Reading an Antibody Interface on a Phage Tail Assembly Protein

The target is a phage tail assembly protein from Alteromonadales, and the stretch used here may be only one domain of it. The binder is an antibody Fv, with a heavy chain (HC) and a light chain (LC). Every structure and every change in binding described here is a computer model's prediction, not a laboratory observation, so whether any of these designs really binds is unknown.

Target sequence: MTEIIKLTFPVTVDGHEYAELNMRRPKVRDRLMVDKADISESESEIRYFSHLCEVSPDIIEELDWSDFVKLREALQAFLVSRPSV

Starting binder sequence: VH: QVQLVQSGGEVKKPGASVKVSCKASGYNIIRTITSWVRQAPGQGLEWMGWIYPLLGTTKYAQKVQGRVSMTIDTHTSTANMELRSLRSDDTAVYYCAKPPEFTPDNIDRRTMDVWGQGTTVTVSS VL: DVVMTQSPLSLPVTLGQPASISCRSSQSLLNSKGNNLLSWFQQRPGQSPRRLIYKASNRSSGVPDRFSGSGSGTDFTLKISRVEAEDVGVYYCMQSLTKLLTFGGGTKVEIK

Computed backbone of the complex, before any changes:
């Protein structure tokens, strides 16, 4: 299952325009990726969204701030909509 | 208004556990780091750890590693810190704290802007 | 761990006079974007800590302009241009560059 995030401010990188991103649900292995590095939370989020949306980190880094916030909200929605086990 | 309201003080015996609660209001606790800091009587501030629910990550200070658990209850917007196998040198005021709202200017996600009122935990025989 | 060393440990000052507190880290606190991830906190007697300065030199909202932070890399200074009675308390620096956060040992400011 994926969440479609429509960008208010499309990003163009290497001649390709992105007007939306598709974020998949995170798996346990995705979390391990961010646990390994001693990096900032912002860099961790960029890597995480790049991985979940299957785009280059450059795309995430070029997002308008308001569109970056949408990614954070989509990730939260995946976490809170799941029943606790 | 943004605030952190902590549970009441506790008196415990050595070997017991304590759970300090920190109720968050006025912001989204899931997208925000919550840090825990303690202060023994007459001493300085000692960072204990933080939890970041959005990424599912935690970090604990080495001194308390293995004895501490930090969790978030999303339903009640409450951060919890449990310290187990209490010793007399765990006697302290325990604080929760959070960074300011996420904006382009506030890129330091680990700093501590808003603090709870503190919870006194006394460990005595 | 990043070690944070404050000096002096105790700072008696005369009302209306300047005060200066030093903080030194065992490694540079500059991140990849050129920001120093160093905060200053004030703890008045009987109160929770209050953040005064973030990113080494930025005043938090509501902090009087008599407080200023400066420095870069490993050496940082908190200055109070004219000490007032309400400035009595303990001041702490803290680094947030690494995932293991560390405080300085504190500087107690007292009125002579």
């Amino acid at each position: 299952m994926t969440e479609i995030i429509k960008l208010t401010f499309p990003v163009t990188v290497d001649g390709h325009e992105y007007a939306e991103l598709n974020m998949r649900r995170p798996k346990v292995r995705d979390r391990l990726m961010v646990d390994k590095a001693d990096i900032s939370e912002s860099e961790s989020e960029i890597r995480y969204f790049s991985h979940l949306c299957e785009v280059s980190p450059d795309i995430i880094e070029e997002l308008d701030w308001s569109d970056f916030v949408k990614l954070r909200e989509a990730l939260q929605a995946f976490l809170v909509s799941r029943p606790s086990v | 208004q943004v605030q952190l309201v902590q549970s009441g003080g506790e008196v415990k015996k050595p070997g017991a556990s304590v759970k300090v609660s920190c109720k968050a209001s006025g912001y989204n606790i899931i997208r925000t780091i919550t840090s825990w800091v303690r202060q023994a009587p007459g001493q300085g501030l000692e960072w204990m750890g933080w939890i970041y629910p959005l990424l599912g990550t935690t970090k604990y200070a080495q001194k308390v590693q293995g004895r501490v658990s930090m969790t978030i209850d999303t339903h009640t917007s409450t951060a919890n810190m449990e310290l187990r196998s209490l010793r007399s040198d765990d006697t302290a005021v325990y604080y929760c704290a959070k960074p300011p709202e996420f904006t382009p200017d506030n890129i330091d996600r680990r700093t501590m802007d808003v603090w709870g009122q503190g919870t006194t935990v006394t460990v005595s025989s | 761990d990043v070690v944070m060393t404050q000096s002096p440990l105790s700072l008696p000052v005369t009302l209306g006079q300047p005060a200066s507190i030093s903080c030194r880290s065992s490694q540079s606190l500059l991140n990849s974007k050129g920001n120093n991830l160093l905060s200053w906190f004030q703890q008045r007697p009987g109160q929770s800590p209050r953040r005064l300065i973030y990113k080494a030199s930025n005043r938090s909202s509501g902090v009087p302009d008599r407080f200023s932070g400066s420095g870069s890399g490993t050496d940082f200074t908190l200055k109070i241009s004219r000490v007032e009675a309400e400035d009595v308390g303990v001041y702490y620096c803290m680094q947030s560059l690494t995932k293991l956060l560390t405080f300085g040992g504190g500087t107690k400011v007292e009125i002579k």

Numbering is sequential along each chain, not an antibody numbering scheme. Unless a residue is marked HC or LC, it belongs to the target.

The site is mostly helical, with a short loop at A37 to S40. One part is acidic: D35, E41, E43 and E45 lie here, with S42 and S44 among them. Another part offers larger and greasier surfaces, including W65, L75, L79 and V80, along with R72 and Q76. A binder therefore meets negative charge, one prominent positive charge and several nonpolar patches.

In the starting model, HC does most of the work. HC N28, HC I30 and HC R31 sit near Q76, and HC R31 also meets R72. HC I33 and HC Y52 reach E41, while HC L54 and HC L55 cover R72, L75, Q76, E45 and Y48. From the third heavy-chain loop, HC F102 and HC P104 meet W65, and HC R109 and HC R110 face the acidic residues. LC K99 hydrogen-bonds to the backbone of A37. This design is the first template, and each variant below is compared with the template of the moment.

1. Is HC I30A likely to make the binder stickier toward the target? HC I30, in the first heavy-chain loop, rests against Q76. No, the prediction is that stickiness is roughly unchanged, so the template stays as it is. HC A30 still touches Q76. Probably a small nonpolar side chain is enough to keep this modest contact.

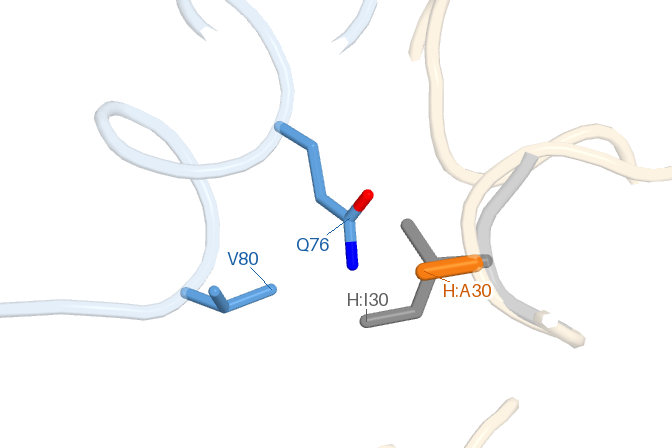
Close-up of HC I30A with target residues Q76 and V80; the old side chain is gray, the new one orange and the target's residues blue. In every panel, a dashed line is a polar contact in that particular model; the discussion ignores those that don't recur across predictions.

2. Is the HC P104T variant an improvement over the template for binding the target? HC P104, in the third heavy-chain loop, lies against the broad aromatic face of W65. No, it's a large step backward in the prediction, and the substitution is dropped. HC T104 only grazes W65, and the neighboring HC F102 loses its contact with F68. The likely reason is the weakened nonpolar contact around W65.

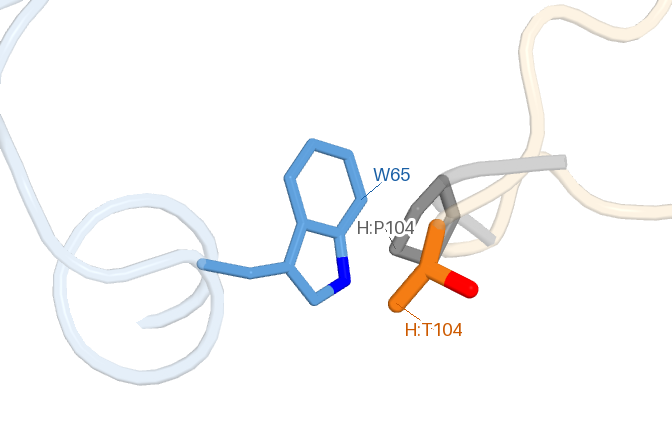
Close-up of HC P104T with target residue W65.

3. What happens to binding if we go with HC N28S? HC N28, in the first heavy-chain loop, hydrogen-bonds to Q76. Binding improves, according to the model, and HC N28S is carried into the new template. HC S28 makes the same hydrogen bond to Q76 with a shorter polar side chain. The listed contacts therefore don't explain the gain; they show only that serine can stand in for asparagine here.

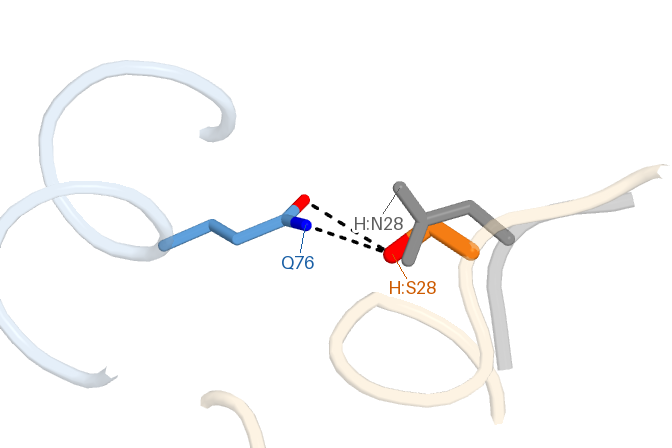
Close-up of HC N28S with target residue Q76.

4. Is HC I107Q likely to make the binder stickier? HC I107, in the third heavy-chain loop, has no steady contact with the target in this template. No, the predicted binding is about the same, and the template doesn't change. HC Q107 just brushes S42. Glutamine is polar and could suit a serine, but a contact this slight probably adds little.

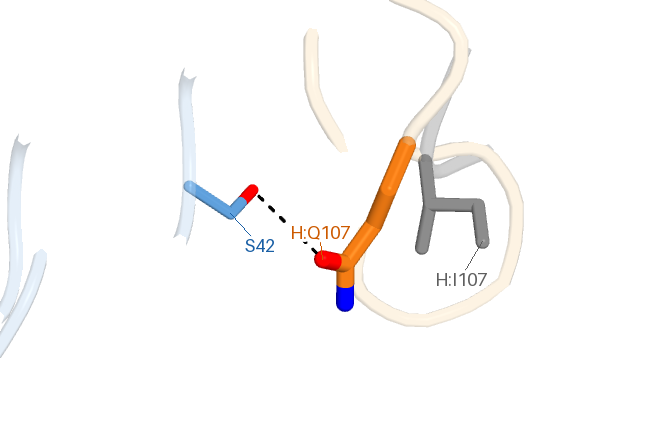
Close-up of HC I107Q with target residue S42.

5. Is the variant with HC R109Q and LC L100S an improvement over the template? HC R109 touches E41, hydrogen-bonds to S42 and forms a salt bridge with E45, but its positive charge also lies close to that of R72. LC L100 has no steady contact. Yes, it's a predicted improvement, and both substitutions join the template. HC Q109 still touches E41 and now hydrogen-bonds to E45 and R72, while HC R110 gains a hydrogen bond to the backbone of I39. LC S100 remains without a steady contact. Removing a positive charge near R72 may help, but the two substitutions arrive together, so neither can claim the gain.

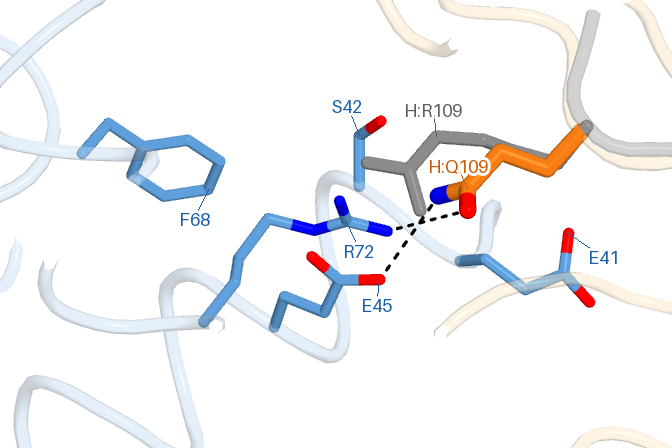
Close-up of HC R109Q with target residues E41, S42, E45, F68 and R72.

6. What happens to binding if we go with HC F102Y? HC F102 sits among W65, F68 and R72. Nothing much: the prediction is roughly level, and the template keeps phenylalanine. HC Y102 holds all three contacts and adds S42, while HC Q109 loses its hydrogen bond to R72. Tyrosine keeps the aromatic ring, which probably explains why the contacts with W65 and F68 survive.

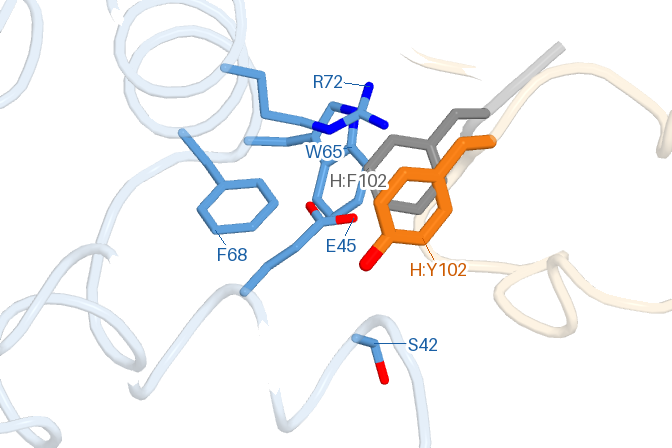
Close-up of HC F102Y with target residues S42, E45, W65, F68 and R72.

7. Are HC L55A and HC T103V together likely to make the binder stickier? HC L55, in the second heavy-chain loop, covers parts of E45 and Y48. HC T103, in the third, only skims W65. No, the pair is predicted to be much less sticky, and neither substitution is kept. The model doesn't settle on a reliable placement for this variant, so the new contacts can't be read. Alanine offers less nonpolar surface than leucine, which may matter beside Y48, but the pair doesn't show which substitution does the harm.

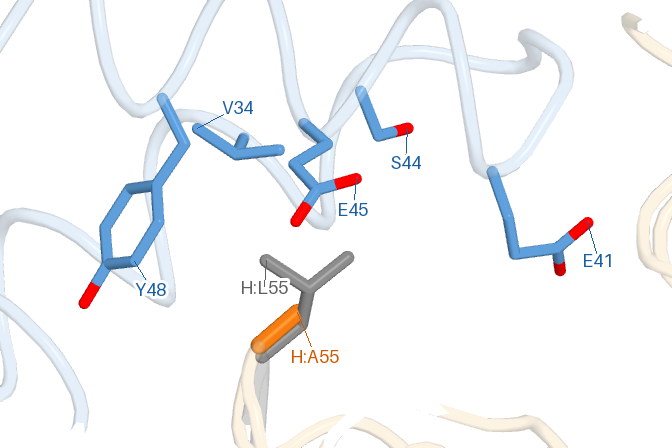
Close-up of HC L55A with target residues V34, E41, S44, E45 and Y48.

8. Is the variant with HC L55W and HC F102R an improvement over the template? HC L55 again meets E45 and Y48, and HC F102 meets W65, F68 and R72. No, it's a large predicted step backward, and the template is left alone. Once more the modelled placement is too uncertain to give new contacts. HC F102R puts a positive charge where the template has a nonpolar ring near R72, a plausible source of repulsion. HC L55W also adds bulk, so the loss can't be assigned to either one.

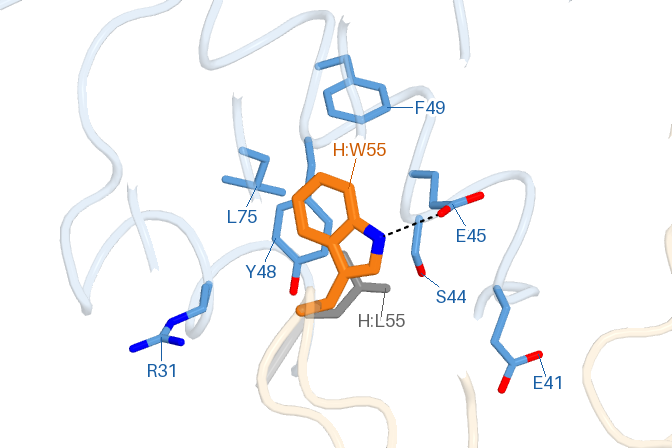
Close-up of HC L55W with target residues R31, E41, S44, E45, Y48, F49 and L75.

9. What happens to binding if we go with HC L54Y and HC R110T? HC L54 touches R72, L75 and Q76. HC R110 forms a salt bridge with E41 and hydrogen-bonds to the backbone of I39. Binding gets much weaker in the prediction, so both original residues remain. No trustworthy pose emerges, and the replacement contacts stay unknown. Threonine can't carry the positive charge that pairs with E41, which may contribute, although the larger, more polar tyrosine could be just as much to blame.

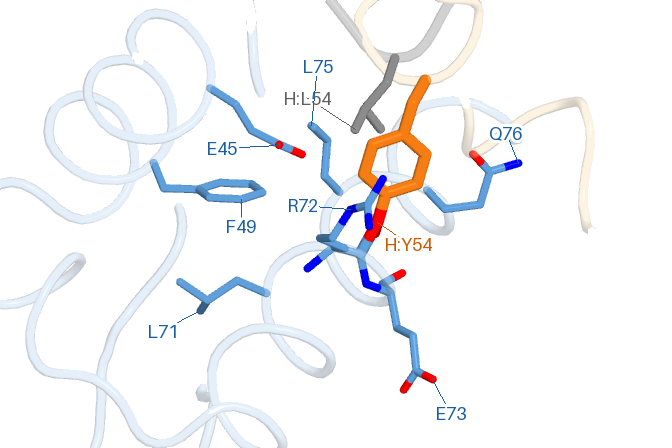
Close-up of HC L54Y with target residues E45, F49, L71, R72, E73, L75 and Q76.

10. Are HC F102M and HC I107Q together likely to make the binder stickier? HC F102 touches W65, F68 and R72, and in this template HC I107 rests on W65. Yes, likely stickier, and both substitutions enter the template. HC M102 keeps W65 and R72 but gives up F68. HC Q107 touches W65 and S42 and hydrogen-bonds to S42. Elsewhere, HC L54 loses R72, and HC Q109 loses its hydrogen bonds to E45 and R72. The new polar pairing with S42 may help offset those losses. HC I107Q alone made little difference in an earlier template, but the background has changed, so the credit stays shared.

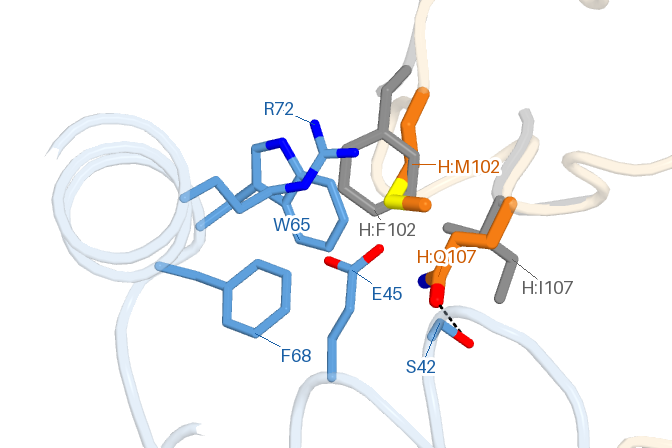
Close-up of HC F102M and HC I107Q with target residues S42, E45, W65, F68 and R72.

11. Is the variant with HC I33V and HC Y52R an improvement over the template? HC I33 rests on E41, and HC Y52 touches E41 while hydrogen-bonding to E45 and R72. No, it's a large step backward by prediction, and neither is adopted. HC V33 only skims E41. HC R52 gains a salt bridge with E41 but loses the hydrogen bonds to E45 and R72. HC L54 regains R72, HC L55 adds S44, and LC K99 adds a hydrogen bond to the backbone of D35, yet none of this rescues the pair. A positive side chain may be a poor replacement for tyrosine near R72, though HC I33V may also contribute.

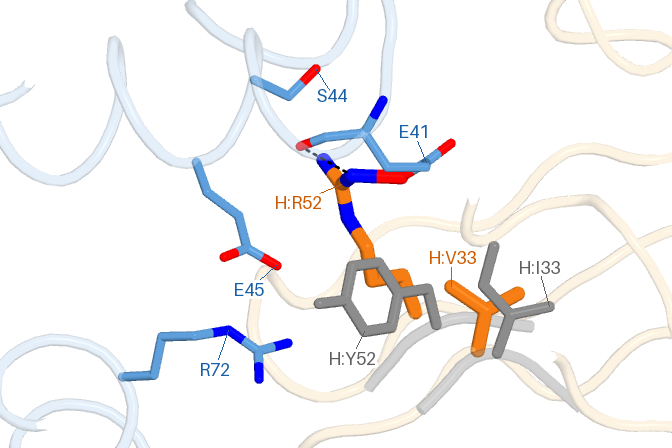
Close-up of HC Y52R and HC I33V with target residues E41, S44, E45 and R72.

12. What happens to binding if we go with HC I30V and HC M102I? HC I30 now touches Q76 and V80, and HC M102 touches W65 and R72. Nothing really; the predicted level is about the same, and the template carries on unchanged. HC V30 keeps both contacts and adds L79, and HC I102 keeps W65 and R72. HC Q109 regains a hydrogen bond to E45, while HC R31 loses its packing against R72 and Q76. Both substitutions swap one nonpolar side chain for another, which probably accounts for the small net effect.

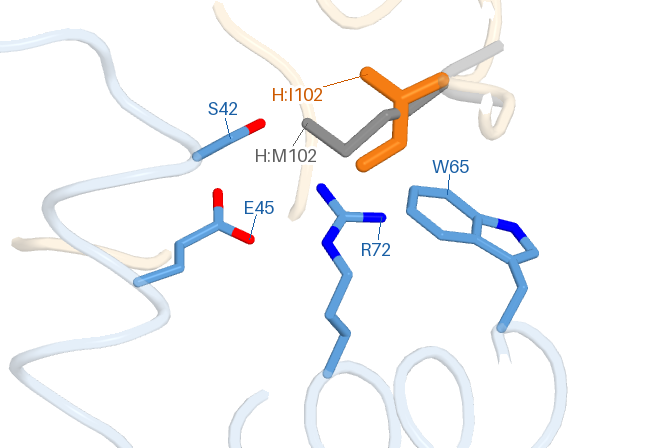
Close-up of HC M102I with target residues S42, E45, W65 and R72.

13. Are HC M102F and HC P104K together likely to make the binder stickier? HC M102 touches W65 and R72, and HC P104 lies against W65. No, likely less sticky, and the template holds. HC F102 recovers F68 alongside W65 and R72, HC K104 still touches W65, and HC Q109 regains hydrogen bonds to E45 and R72. Against those gains, HC Q107 loses its hydrogen bond to S42. That lost polar contact may matter, but the contacts as a whole don't clearly explain the drop, and the pair doesn't separate the two substitutions.

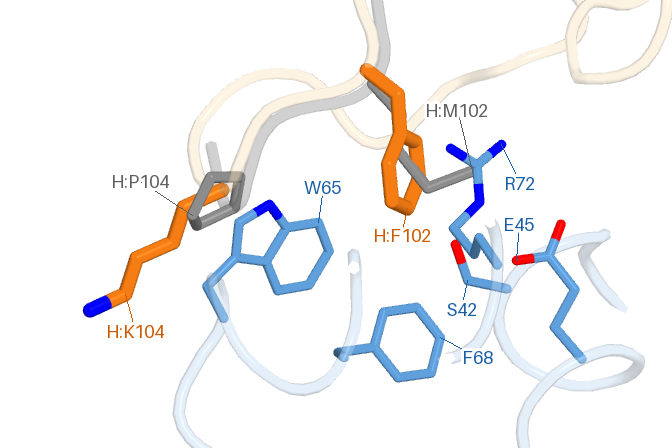
Close-up of HC M102F and HC P104K with target residues S42, E45, W65, F68 and R72.

14. Is the variant with HC L55Q and HC T103R an improvement over the template? HC L55 covers E45 and Y48, and HC T103 makes only a marginal contact with W65. No, it's a large predicted step backward, so both are set aside. HC Q55 hydrogen-bonds to S44, E45 and the backbone of E41, and still touches E45, but its contact with Y48 is gone. HC R103 remains at the edge of W65. Losing nonpolar contact with Y48 may cost more than the new hydrogen bonds return, although HC T103R could also play a part.

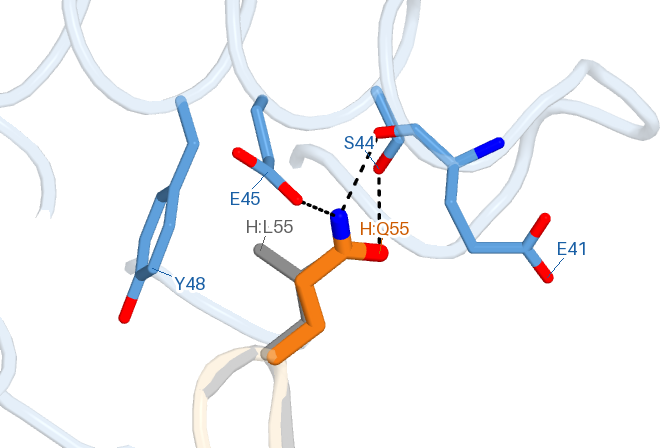
Close-up of HC L55Q with target residues E41, S44, E45 and Y48.

15. What happens to binding if we go with HC R31Y? HC R31 uses its backbone to hydrogen-bond to R72, and it also packs against R72 and Q76 and hydrogen-bonds to Q76. Its positive charge lies near that of R72. Binding gets much weaker in the prediction, and arginine stays. HC Y31 keeps the backbone hydrogen bond and touches R72, E73 and Q76, but its own hydrogen bond to Q76 disappears, as does the one from HC S28. HC M102 loses R72 and HC Q107 loses W65, while HC Y52 gains E45, HC L54 gains R72 and HC L55 gains S44. The lost polar contacts at Q76 probably outweigh any relief from separating like charges.

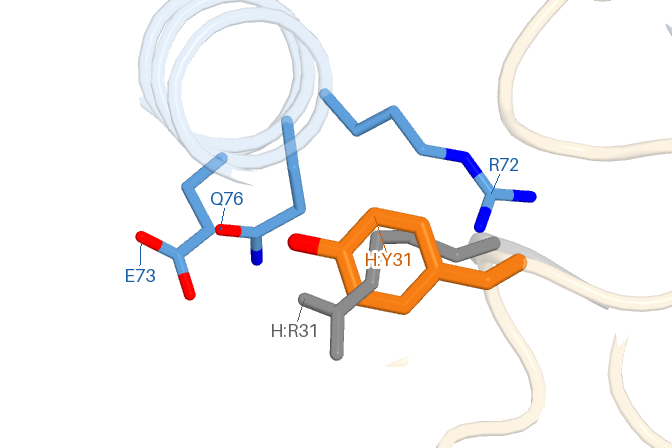
Close-up of HC R31Y with target residues R72, E73 and Q76.

16. Is HC P104Q likely to make the binder stickier? HC P104 lies against W65. No, likely unchanged, and the template keeps proline. HC Q104 also packs against W65. Glutamine is polar, but its side chain is long enough to preserve that contact, which probably explains the level result.

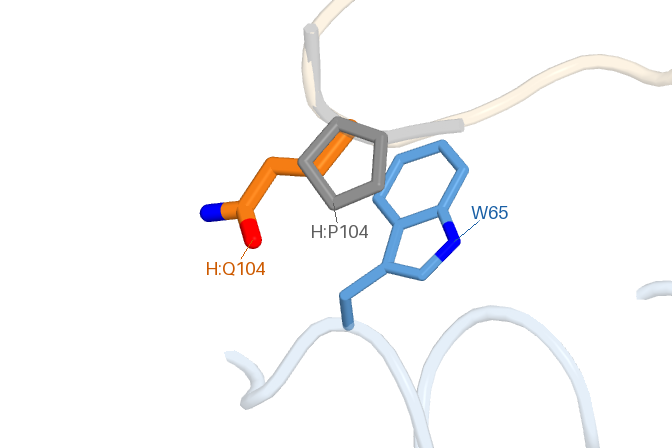
Close-up of HC P104Q with target residue W65.

17. Is the HC L54S variant an improvement over the template? HC L54, in the second heavy-chain loop, rests on L75 and Q76. No, it's a large step backward in the prediction, and leucine remains. HC S54 makes only faint contacts with R31, Y48, L75 and L79. Serine is small and polar, so it probably can't replace leucine's nonpolar contact with L75.

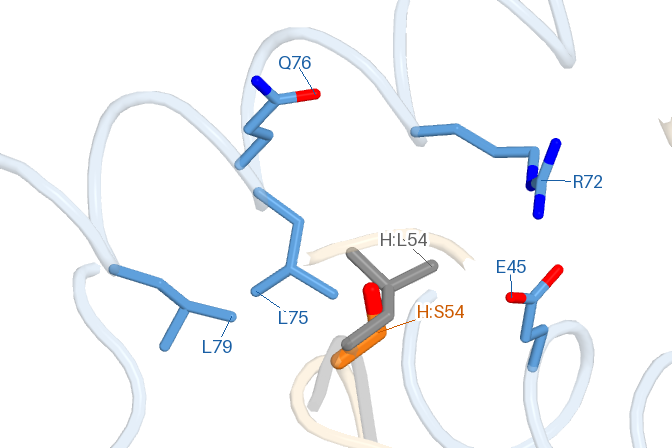
Close-up of HC L54S with target residues E45, R72, L75, Q76 and L79.

The best design overall is therefore the template formed by HC F102M and HC I107Q on top of HC N28S, HC R109Q and LC L100S. It is predicted to bind far more strongly than the starting design, and the model is confident about its interface.

Final binder sequence: VH: QVQLVQSGGEVKKPGASVKVSCKASGYSIIRTITSWVRQAPGQGLEWMGWIYPLLGTTKYAQKVQGRVSMTIDTHTSTANMELRSLRSDDTAVYYCAKPPEMTPDNQDQRTMDVWGQGTTVTVSS VL: DVVMTQSPLSLPVTLGQPASISCRSSQSLLNSKGNNLLSWFQQRPGQSPRRLIYKASNRSSGVPDRFSGSGSGTDFTLKISRVEAEDVGVYYCMQSLTKSLTFGGGTKVEIK

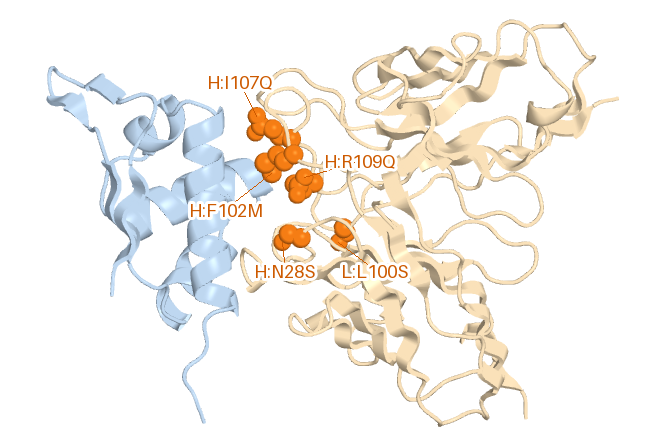
The whole final complex, with the target pale blue, the binder pale orange and the side chains that differ from the start shown as orange spheres.

What does this target want from a binder? The predictions favor a nonpolar side chain at HC 54, where leucine meets L75 and serine fares badly. Leucine also looks best at HC 55, beside E45 and Y48, but every alternative there was tried with a second substitution, so that lesson is less certain.

Near Q76, they favor arginine at HC 31 and a small polar residue such as serine at HC 28. HC 30 is more forgiving: alanine alone, or valine in a pair, leaves the prediction about level. Against W65, HC 102 accepts several sizable nonpolar or aromatic side chains, with methionine in the best design. HC 104 needs to keep its contact with W65, which proline and glutamine do and threonine largely doesn't.

On the acidic side, the best design pairs HC R110 with E41, uses glutamine at HC 109 near E45 and R72, and places glutamine at HC 107 against S42. Tyrosine at HC 52 links E41, E45 and R72. The gains at HC 107 and HC 109 came in pairs, as did the losses at HC 52 and HC 110, so these are leads rather than settled rules. LC K99 reaches the backbone of A37, but no substitution tests it.

What should be avoided? The predictions warn most clearly against shrinking HC L54 to serine, replacing HC R31 with tyrosine, or loosening the contact at W65 with HC P104T. They also suggest caution about adding positive charge near R72, at HC 52 or HC 102, and about assuming that a new salt bridge or hydrogen bond will repay a lost nonpolar contact.